Tuning a minibinder against a DUF5753 protein

The starting design was a 79-residue minibinder modelled against a DUF5753 domain-containing protein from Streptomycetaceae. Every structure and binding outcome here was computed, and nothing was measured.

Target sequence: MIHIPGLLQTPEHARALFRDVVPPLSPPEVEHLVSHRIKRQAVLYREQPIPLSAVVHETALRMGFGGPDVVRDQLEYLLTVSEYPHIDLRVIPFGTGSFPSSGAGVVYFAAEVARLDSVQVDGDRFEFIDTEPQLIKHRAVLDRLEASALKPDASRDLIRRIAQSI

Starting binder: GSLEDAEVSKAVFKRVMKQVVKEHEGDSPYVLADALLDAAESLVRDAAENGPGGAEGDELLSALEIEDYMAVAYNQVLN

Predicted structure:
């Protein structure tokens, strides 16, 4: 939950993240990953976009990746795209008491891809979610995360307040 | 058959994606993410030439559904 979802990252935000990876990536490798990340975002903005539900923690909004201008532009981008009817962005603020633990701090978003099960990257290990019990658990965790988060309008108010403080 | 009209057995797609994950156990997430994209693109190309694979009656995925899935998966692997 310390990263903004890749589908919602600006190019400069993504570049800043990839430049800080250990072991280091070469500049061509950084540009390759940025290009591929941005290219895949087209699924959100075409004529029939996929729906996206994302829950992020306030920590992700306050990280300084790329410096203040890059951070401000990233937050302004979130404000803009969160207004699309197919994008539901919610924030879990600091001070939120209890919310579901998956055993790891995992950034979740729910993107419904027709007749496909979702893919999850677990911070402890990478695996596809492909059995009915796993999918039921995944949905239940996401539902509880969304219930613990601010509603979309309140989430935008918080994002705007953070962006103005930079 | 064009690539956009190709369909892939869902069972075959899942099996191949899981095999790629297994083969890249211990590799960086950046190597894995590219390998997953390459494998998905290869499956779509193969299906355009040879049909969806798998068993008769399998649920099929369109090339567009695979593209949507890979857009999510690629960004999740790297996030």
């Amino acid at each position: 939950m310390i990263h903004i979802p890749g589908l919602l990252q600006t190019p400069e935000h993504a570049r800043a993240l990839f430049r800080d990876v250990v072991p280091p990536l070469s500049p061509p490798e950084v540009e390759h990953l940025v290009s591929h990340r941005i290219k895949r975002q087209a699924v959100l903005y075409r004529e029939q976009p996929i729906p996206l539900s994302a829950v992020v923690h306030e920590t992700a909004l306050r990280m300084g990746f790329g410096g203040p201008d890059v951070v401000r532009d990233q937050l302004e981008y979130l404000l803009t795209v969160s207004e699309y009817p197919h994008i539901d962005l919610r924030v879990i603020p600091f001070g939120t008491g209890s919310f579901p633990s998956s055993g790891a701090g995992v950034v979740y978003f729910a993107a419904e891809v027709a007749r496909l099960d979702s893919v999850q990257v677990d911070g402890d290990r990478f695996e596809f979610i492909d059995t009915e019990p796993q999918l039921i658990k995944h949905r239940a965790v996401l539902d509880r995360l969304e219930a613990s988060a601010l509603k979309p309008d309140a989430s935008r108010d918080l994002i705007r307040r953070i962006a103005q403080s930079i | 058959g064009s690539l956009e009209d190709a369909e892939v057995s869902k069972a075959v797609f899942k099996r191949v994606m899981k095999q790629v994950v297994k083969e890249h156990e211990g590799d960086s997430p950046y190597v894995l993410a590219d390998a997953l994209l390459d494998a998905a693109e290869s499956l779509v190309r193969d299906a355009a030439e040879n049909g969806p694979g798998g068993a008769e009656g399998d649920e099929l995925l369109s090339a567009l559904e695979i593209e949507d899935y890979m857009a999510v998966a690629y960004n999740q692997v790297l996030n």

The binder's third helix lay along the target's H36, R37, R40 and V43, ending near its N-terminal loop. The first helix faced the target's stretch from R115 to D130, while the second met F18, H32 and R40. Each variant was compared with the parent sequence, the best design up to that point. Mutated positions are always the binder's.

The first variant was Y74→A + N75→H. Y74 had rested against the target's H36 and R40, while N75 had touched G6 and L7 and hydrogen-bonded to R37. Predicted binding was reduced, with no reliable placement of the binder. Losing both an aromatic surface and a polar anchor may have been too much.

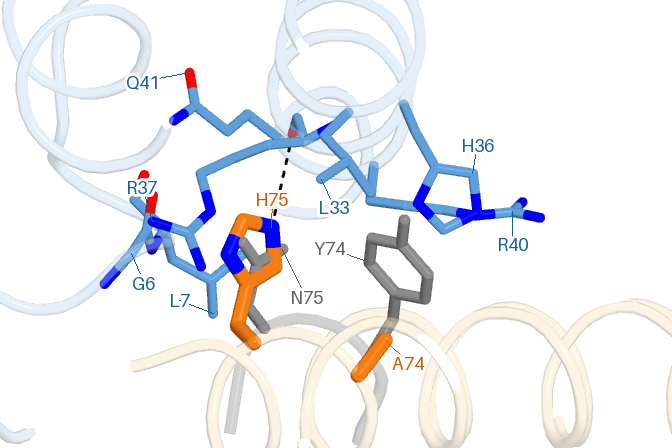
Y74→A + N75→H near the target's H36, R37 and R40, with old side chains gray, new ones orange and target residues blue. These views use one predicted model apiece and draw its polar contacts as dashes; some don't hold up in repeat predictions, and the text doesn't count them.

In F13→Y + L60→N, the phenylalanine had touched the target's L116, and the leucine's backbone had bonded to R115. The pair was predicted to be harmless. Neither new residue held a steady contact, suggesting that those interactions were dispensable in this pose.

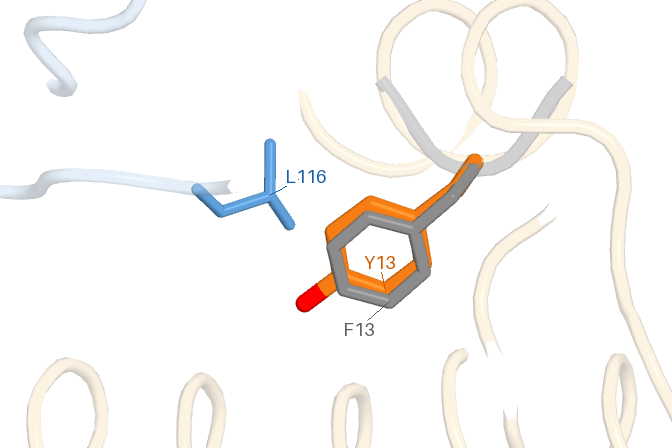
F13→Y beside the target's L116.

N75→W + L78→W replaced the asparagine bonded to the target's R37 and a leucine that leaned on F18 while its backbone also bonded to R37. This was predicted to diminish binding, and the complex could not be modelled with confidence. Two tryptophans probably crowded the end of the helix.

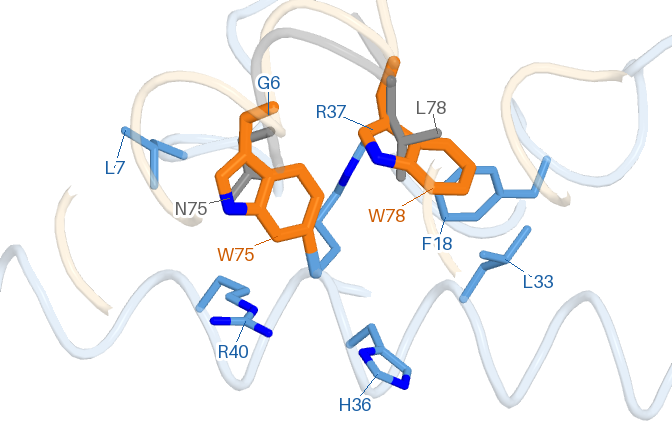
N75→W + L78→W near the target's L7, F18 and R37.

Next, N75→I + Q76→E changed the same asparagine and its neighbour, which had lain against the target's F109. Predicted binding was essentially unchanged. I75 gave up the hydrogen bonds but nestled among the target's G6, L7, R37 and R40, and E76 only grazed V121. Nonpolar contact may have offset the lost bonds.

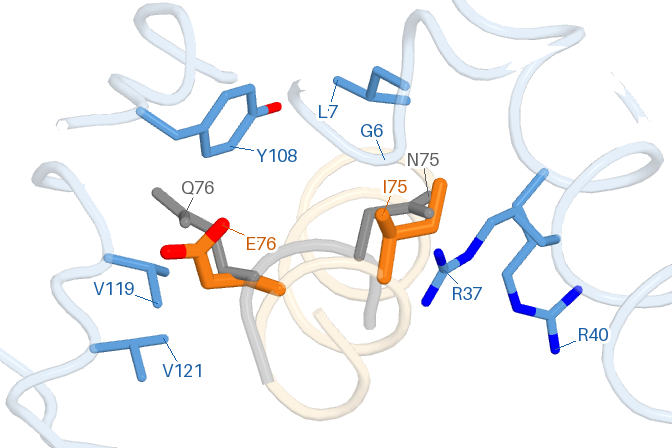
N75→I + Q76→E with the target's L7, R37, R40 and V121.

V72→A + L78→E altered residues that had touched the target's A111 and F18, respectively. The combination was predicted to be harmful and yielded no trustworthy pose. Plausibly, alanine left a gap or glutamate brought a charge too near the phenyl ring.

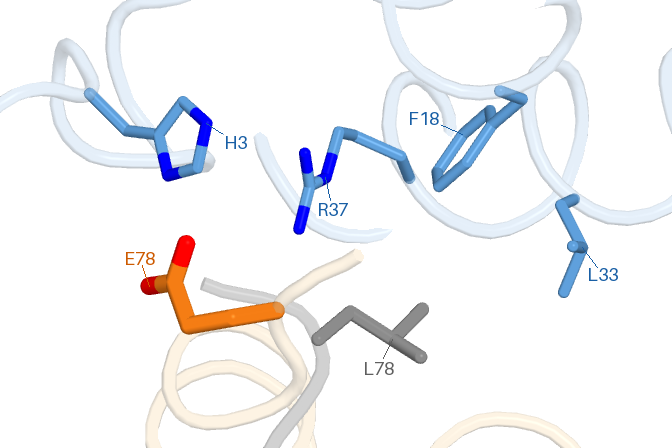
L78→E, overlaid on the earlier design's pose, near the target's F18 and R37.

Before M17→I + V77→L, the methionine had met the target's F128 and the valine its F126. The swaps left predicted binding about the same. I17 merely brushed F126, whereas L77 reached both V121 and F126, so one hydrophobic contact may have paid for another.

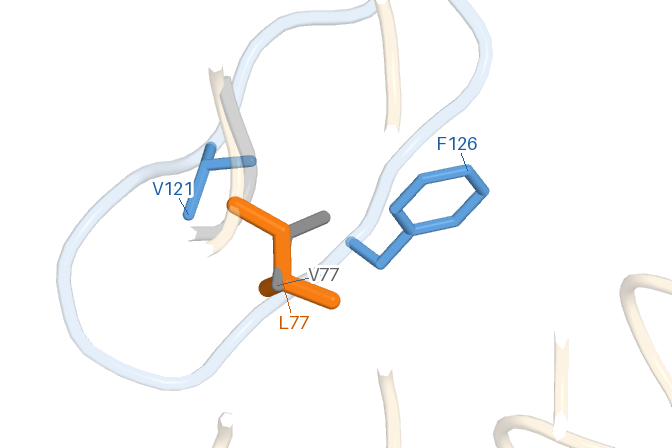
V77→L beside the target's V121 and F126.

L60→N + V77→I revisited the residues next to the target's R115 and F126. These mutations were predicted to be harmless. N60 kept the backbone bond this time and I77 stayed against F126, leaving the interface much as it had been.

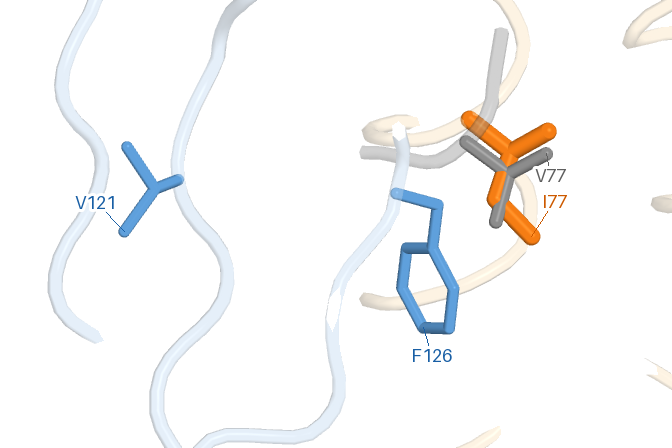
V77→I with the target's V121 and F126.

A11→E + L78→T paired a position lacking steady target contact with the leucine beside the target's F18 and R37. Predicted binding was greatly improved, and this variant became the parent sequence. T78 kept the leucine's contacts and added a side-chain hydrogen bond to R37, while the binder's N79 gained bonds to the target's H3 and the backbone of I4. Since E11 made no lasting contact, the threonine hydroxyl is the likelier cause, though it was not tested alone.

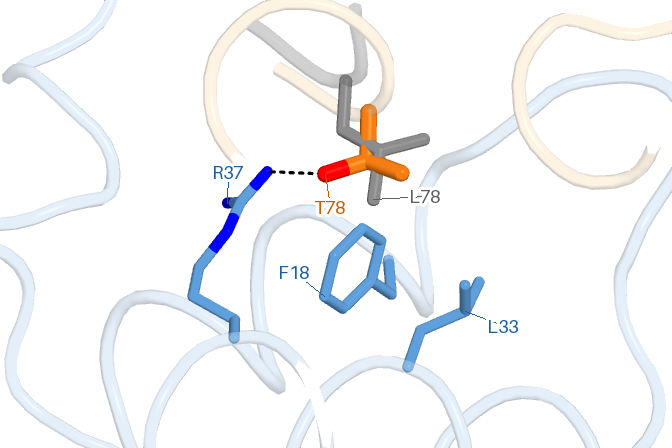
L78→T near the target's F18, L33 and R37.

L61→I + T78→V changed a leucine touching the target's L116 and the threonine bonded to R37. It was predicted to diminish binding sharply. I61 still met L116, but V78 retained only the backbone bond to R37, and the binder's N79 let go of the target's I4. Valine has nearly threonine's shape without the hydroxyl, which again points to that group.

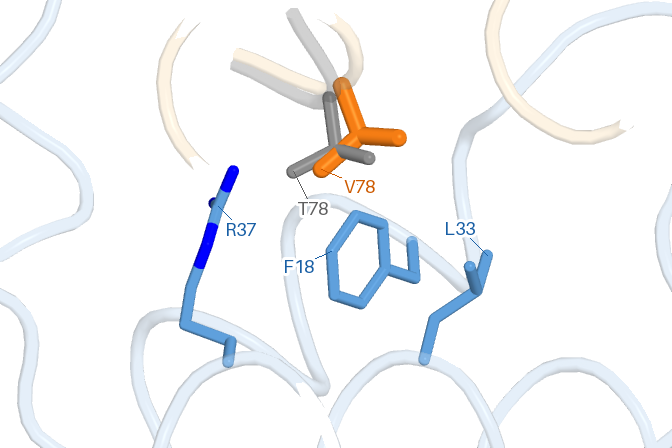
T78→V near the target's F18 and R37.

In K18→E + N75→D, the lysine had touched the target's F128 and formed a salt bridge with D130, and the asparagine had contacted G6, L7 and R37. The pair was predicted to be helpful and was carried forward in a new parent sequence. The binder shifted, with D75 hydrogen-bonding to the backbone of the target's G6 and E18 scarcely reaching F126. The binder's K10 took over F128 and D130, and its F13 settled against F126. A short carboxylate suits a backbone NH near arginines, but either mutation could have driven the move.

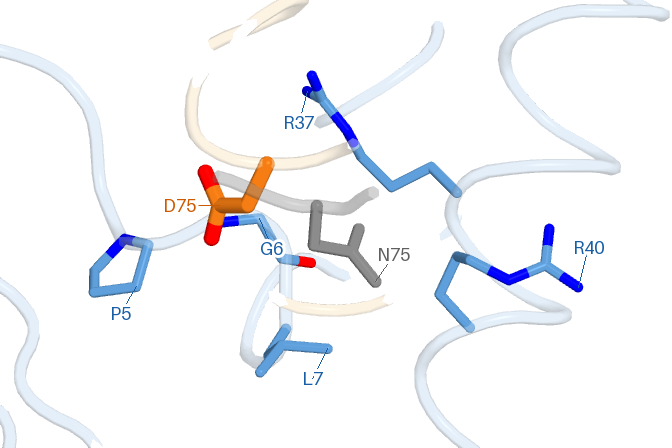
N75→D among the target's G6, L7, R37 and R40.

K10→V + V72→F replaced that newly engaged lysine and a valine now resting on the target's V119. Predicted binding was reduced. V10 only skimmed the target's R115, while F72 reached L7, I50, L52 and F109. The binder's Q76 lost a bond to the V119 backbone, so the ring's added contacts apparently did not cover the losses.

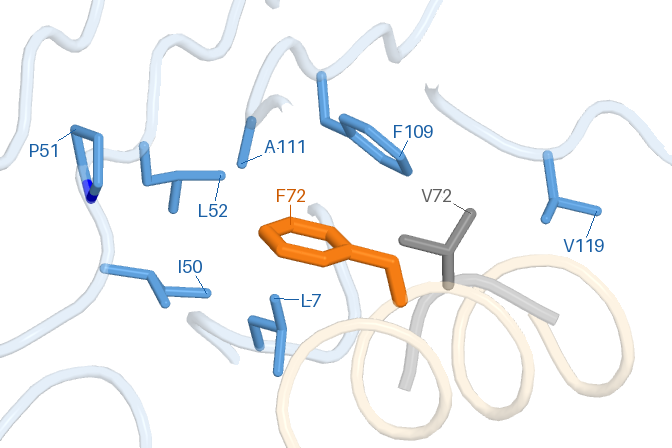
V72→F among the target's L7, I50, L52, F109 and V119.

D75→E + Q76→N lengthened the aspartate bonded to the target's G6 and shortened a glutamine bonded to the backbone of V119 and V121. This was predicted to be very harmful. E75 still bonded to G6 and added L7, but N76 made only glancing contact with the target's strand. Asparagine was probably too short, although the longer acid may also have contributed.

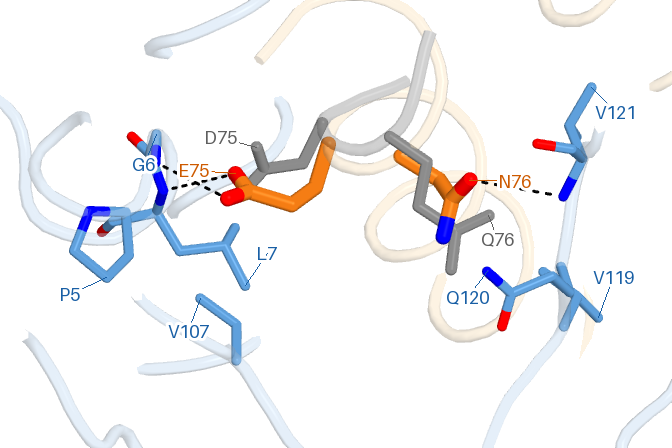
D75→E + Q76→N with the target's G6, L7, V119 and V121.

K10→I + K14→I exchanged two lysines lying against the target's F128, the first also paired with D130. Predicted binding fell steeply. The pose moved, I10 and I14 met the target's R115 and I129, and the binder's F13 and M17 left F126. Lysine offers a long nonpolar stem and a charged tip, a combination that isoleucine presumably could not replace.

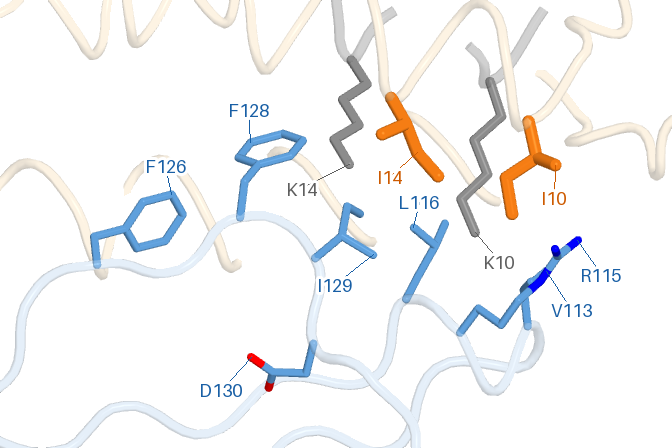
K10→I + K14→I near the target's R115, F128, I129 and D130.

With K10→M + D75→F, the residues at stake were those holding the target's F128, D130 and G6. The variant was predicted to diminish binding greatly. In a shifted pose, M10 hardly reached the target's L116, while F75 lay against G6, L7, R37, R40 and Q41. That broad contact seemingly could not make up for the missing salt bridge and hydrogen bond.

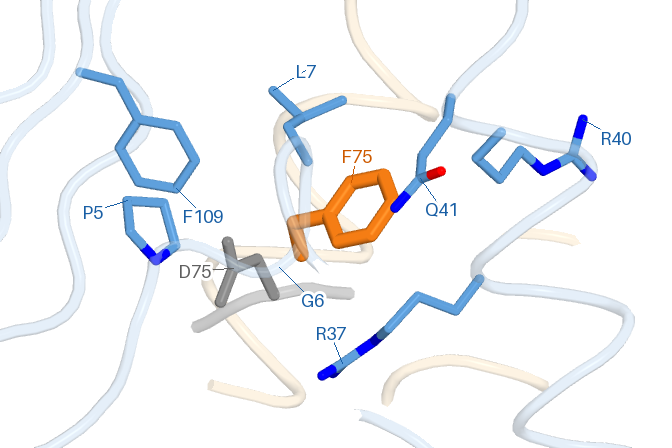
D75→F among the target's G6, L7, R37, R40 and Q41.

E18→V + L61→F involved residues only lightly touching the target's F126 and F128, respectively. It was predicted to be harmful. V18 moved against F128, and F61 just brushed R115 and D117. The binder's K10 lost F128 and its F13 lost F126, so the first helix may have been nudged from its preferred seat.

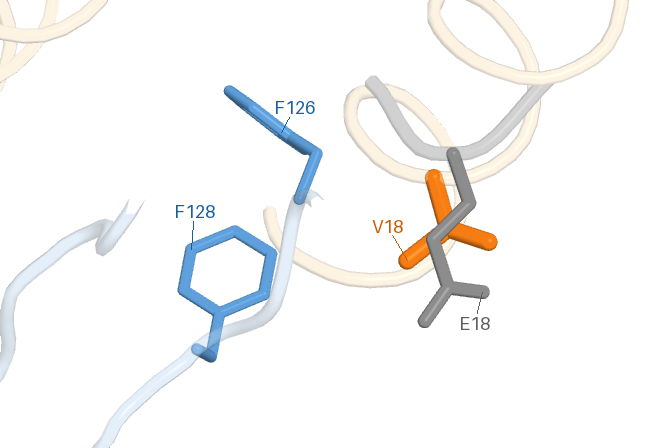
E18→V beside the target's F126 and F128.

K10→I + N79→L changed the lysine paired with the target's D130 and the terminal asparagine, which had hydrogen-bonded to H3, I4 and Q9. Predicted binding was much reduced. I10 rested on the target's L116, and L79 kept only a faint contact with R37. Leucine's side chain cannot form hydrogen bonds, which likely freed the terminus, though the lysine's loss may share the blame.

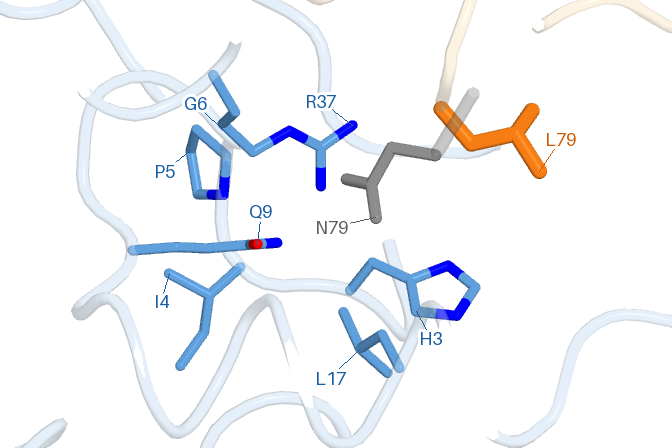
N79→L near the target's H3, I4, Q9 and R37.

D75→N + T78→L restored the starting residues in place of those bonded to the target's G6 and R37. The reversion was predicted to be strongly harmful. N75 regained its bonds to R37 and L78 leaned on F18, but the binder's K10 left the target's F128 and D130. Both E11 and E18 were still present, so those glutamates alone appeared unable to sustain the gains.

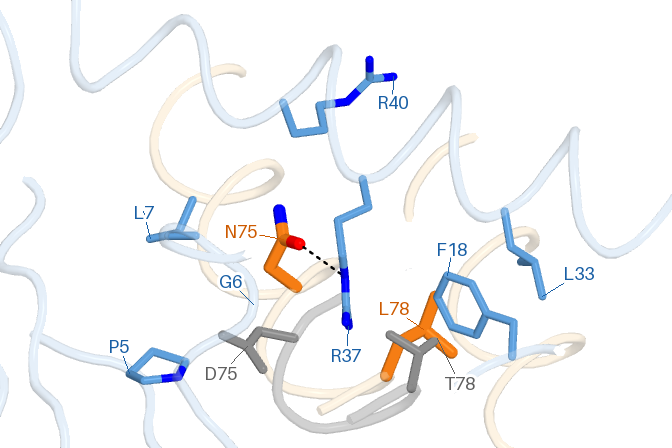
D75→N + T78→L with the target's G6, F18 and R37.

The best design overall carried A11→E + K18→E + N75→D + L78→T. Its interface was modelled with confidence, and its predicted binding was greatly improved over the start.

Final binder: GSLEDAEVSKEVFKRVMEQVVKEHEGDSPYVLADALLDAAESLVRDAAENGPGGAEGDELLSALEIEDYMAVAYDQVTN

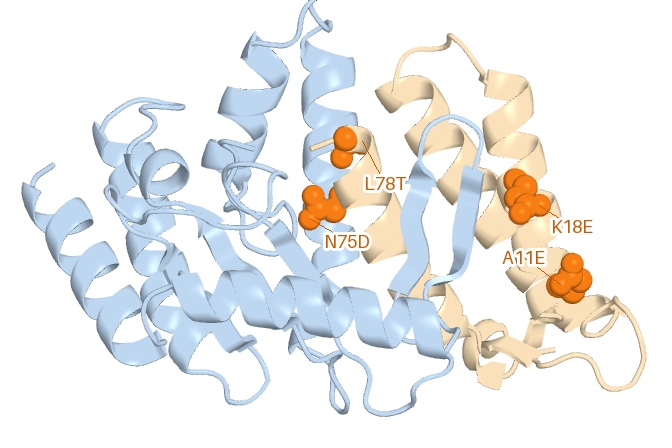
The final complex, with the target pale blue, the binder pale orange and the side chains that differ from the start as orange spheres.

For this target, the predictions favor precisely sized polar residues at the binder's C-terminal end: aspartate at 75 for the target's G6 backbone, glutamine at 76 for the V119 and V121 backbone, threonine at 78 for R37, and asparagine at 79 for H3, I4 and Q9. They also favor a lysine at 10 that spans the target's F128 and D130. Around these anchors, the binder's F13 and M17 covered the target's F126, while its L37, A71 and Y74 lay against R40. Positions 60 and 77 tolerated the changes tried, at least in the starting pose.

The predictions argue against large aromatics at 72, 75 or 78, and against trading the final design's polar anchors for hydrophobic residues, even when new contacts appear. Because all mutations came in pairs, these preferences for individual positions remain inferences.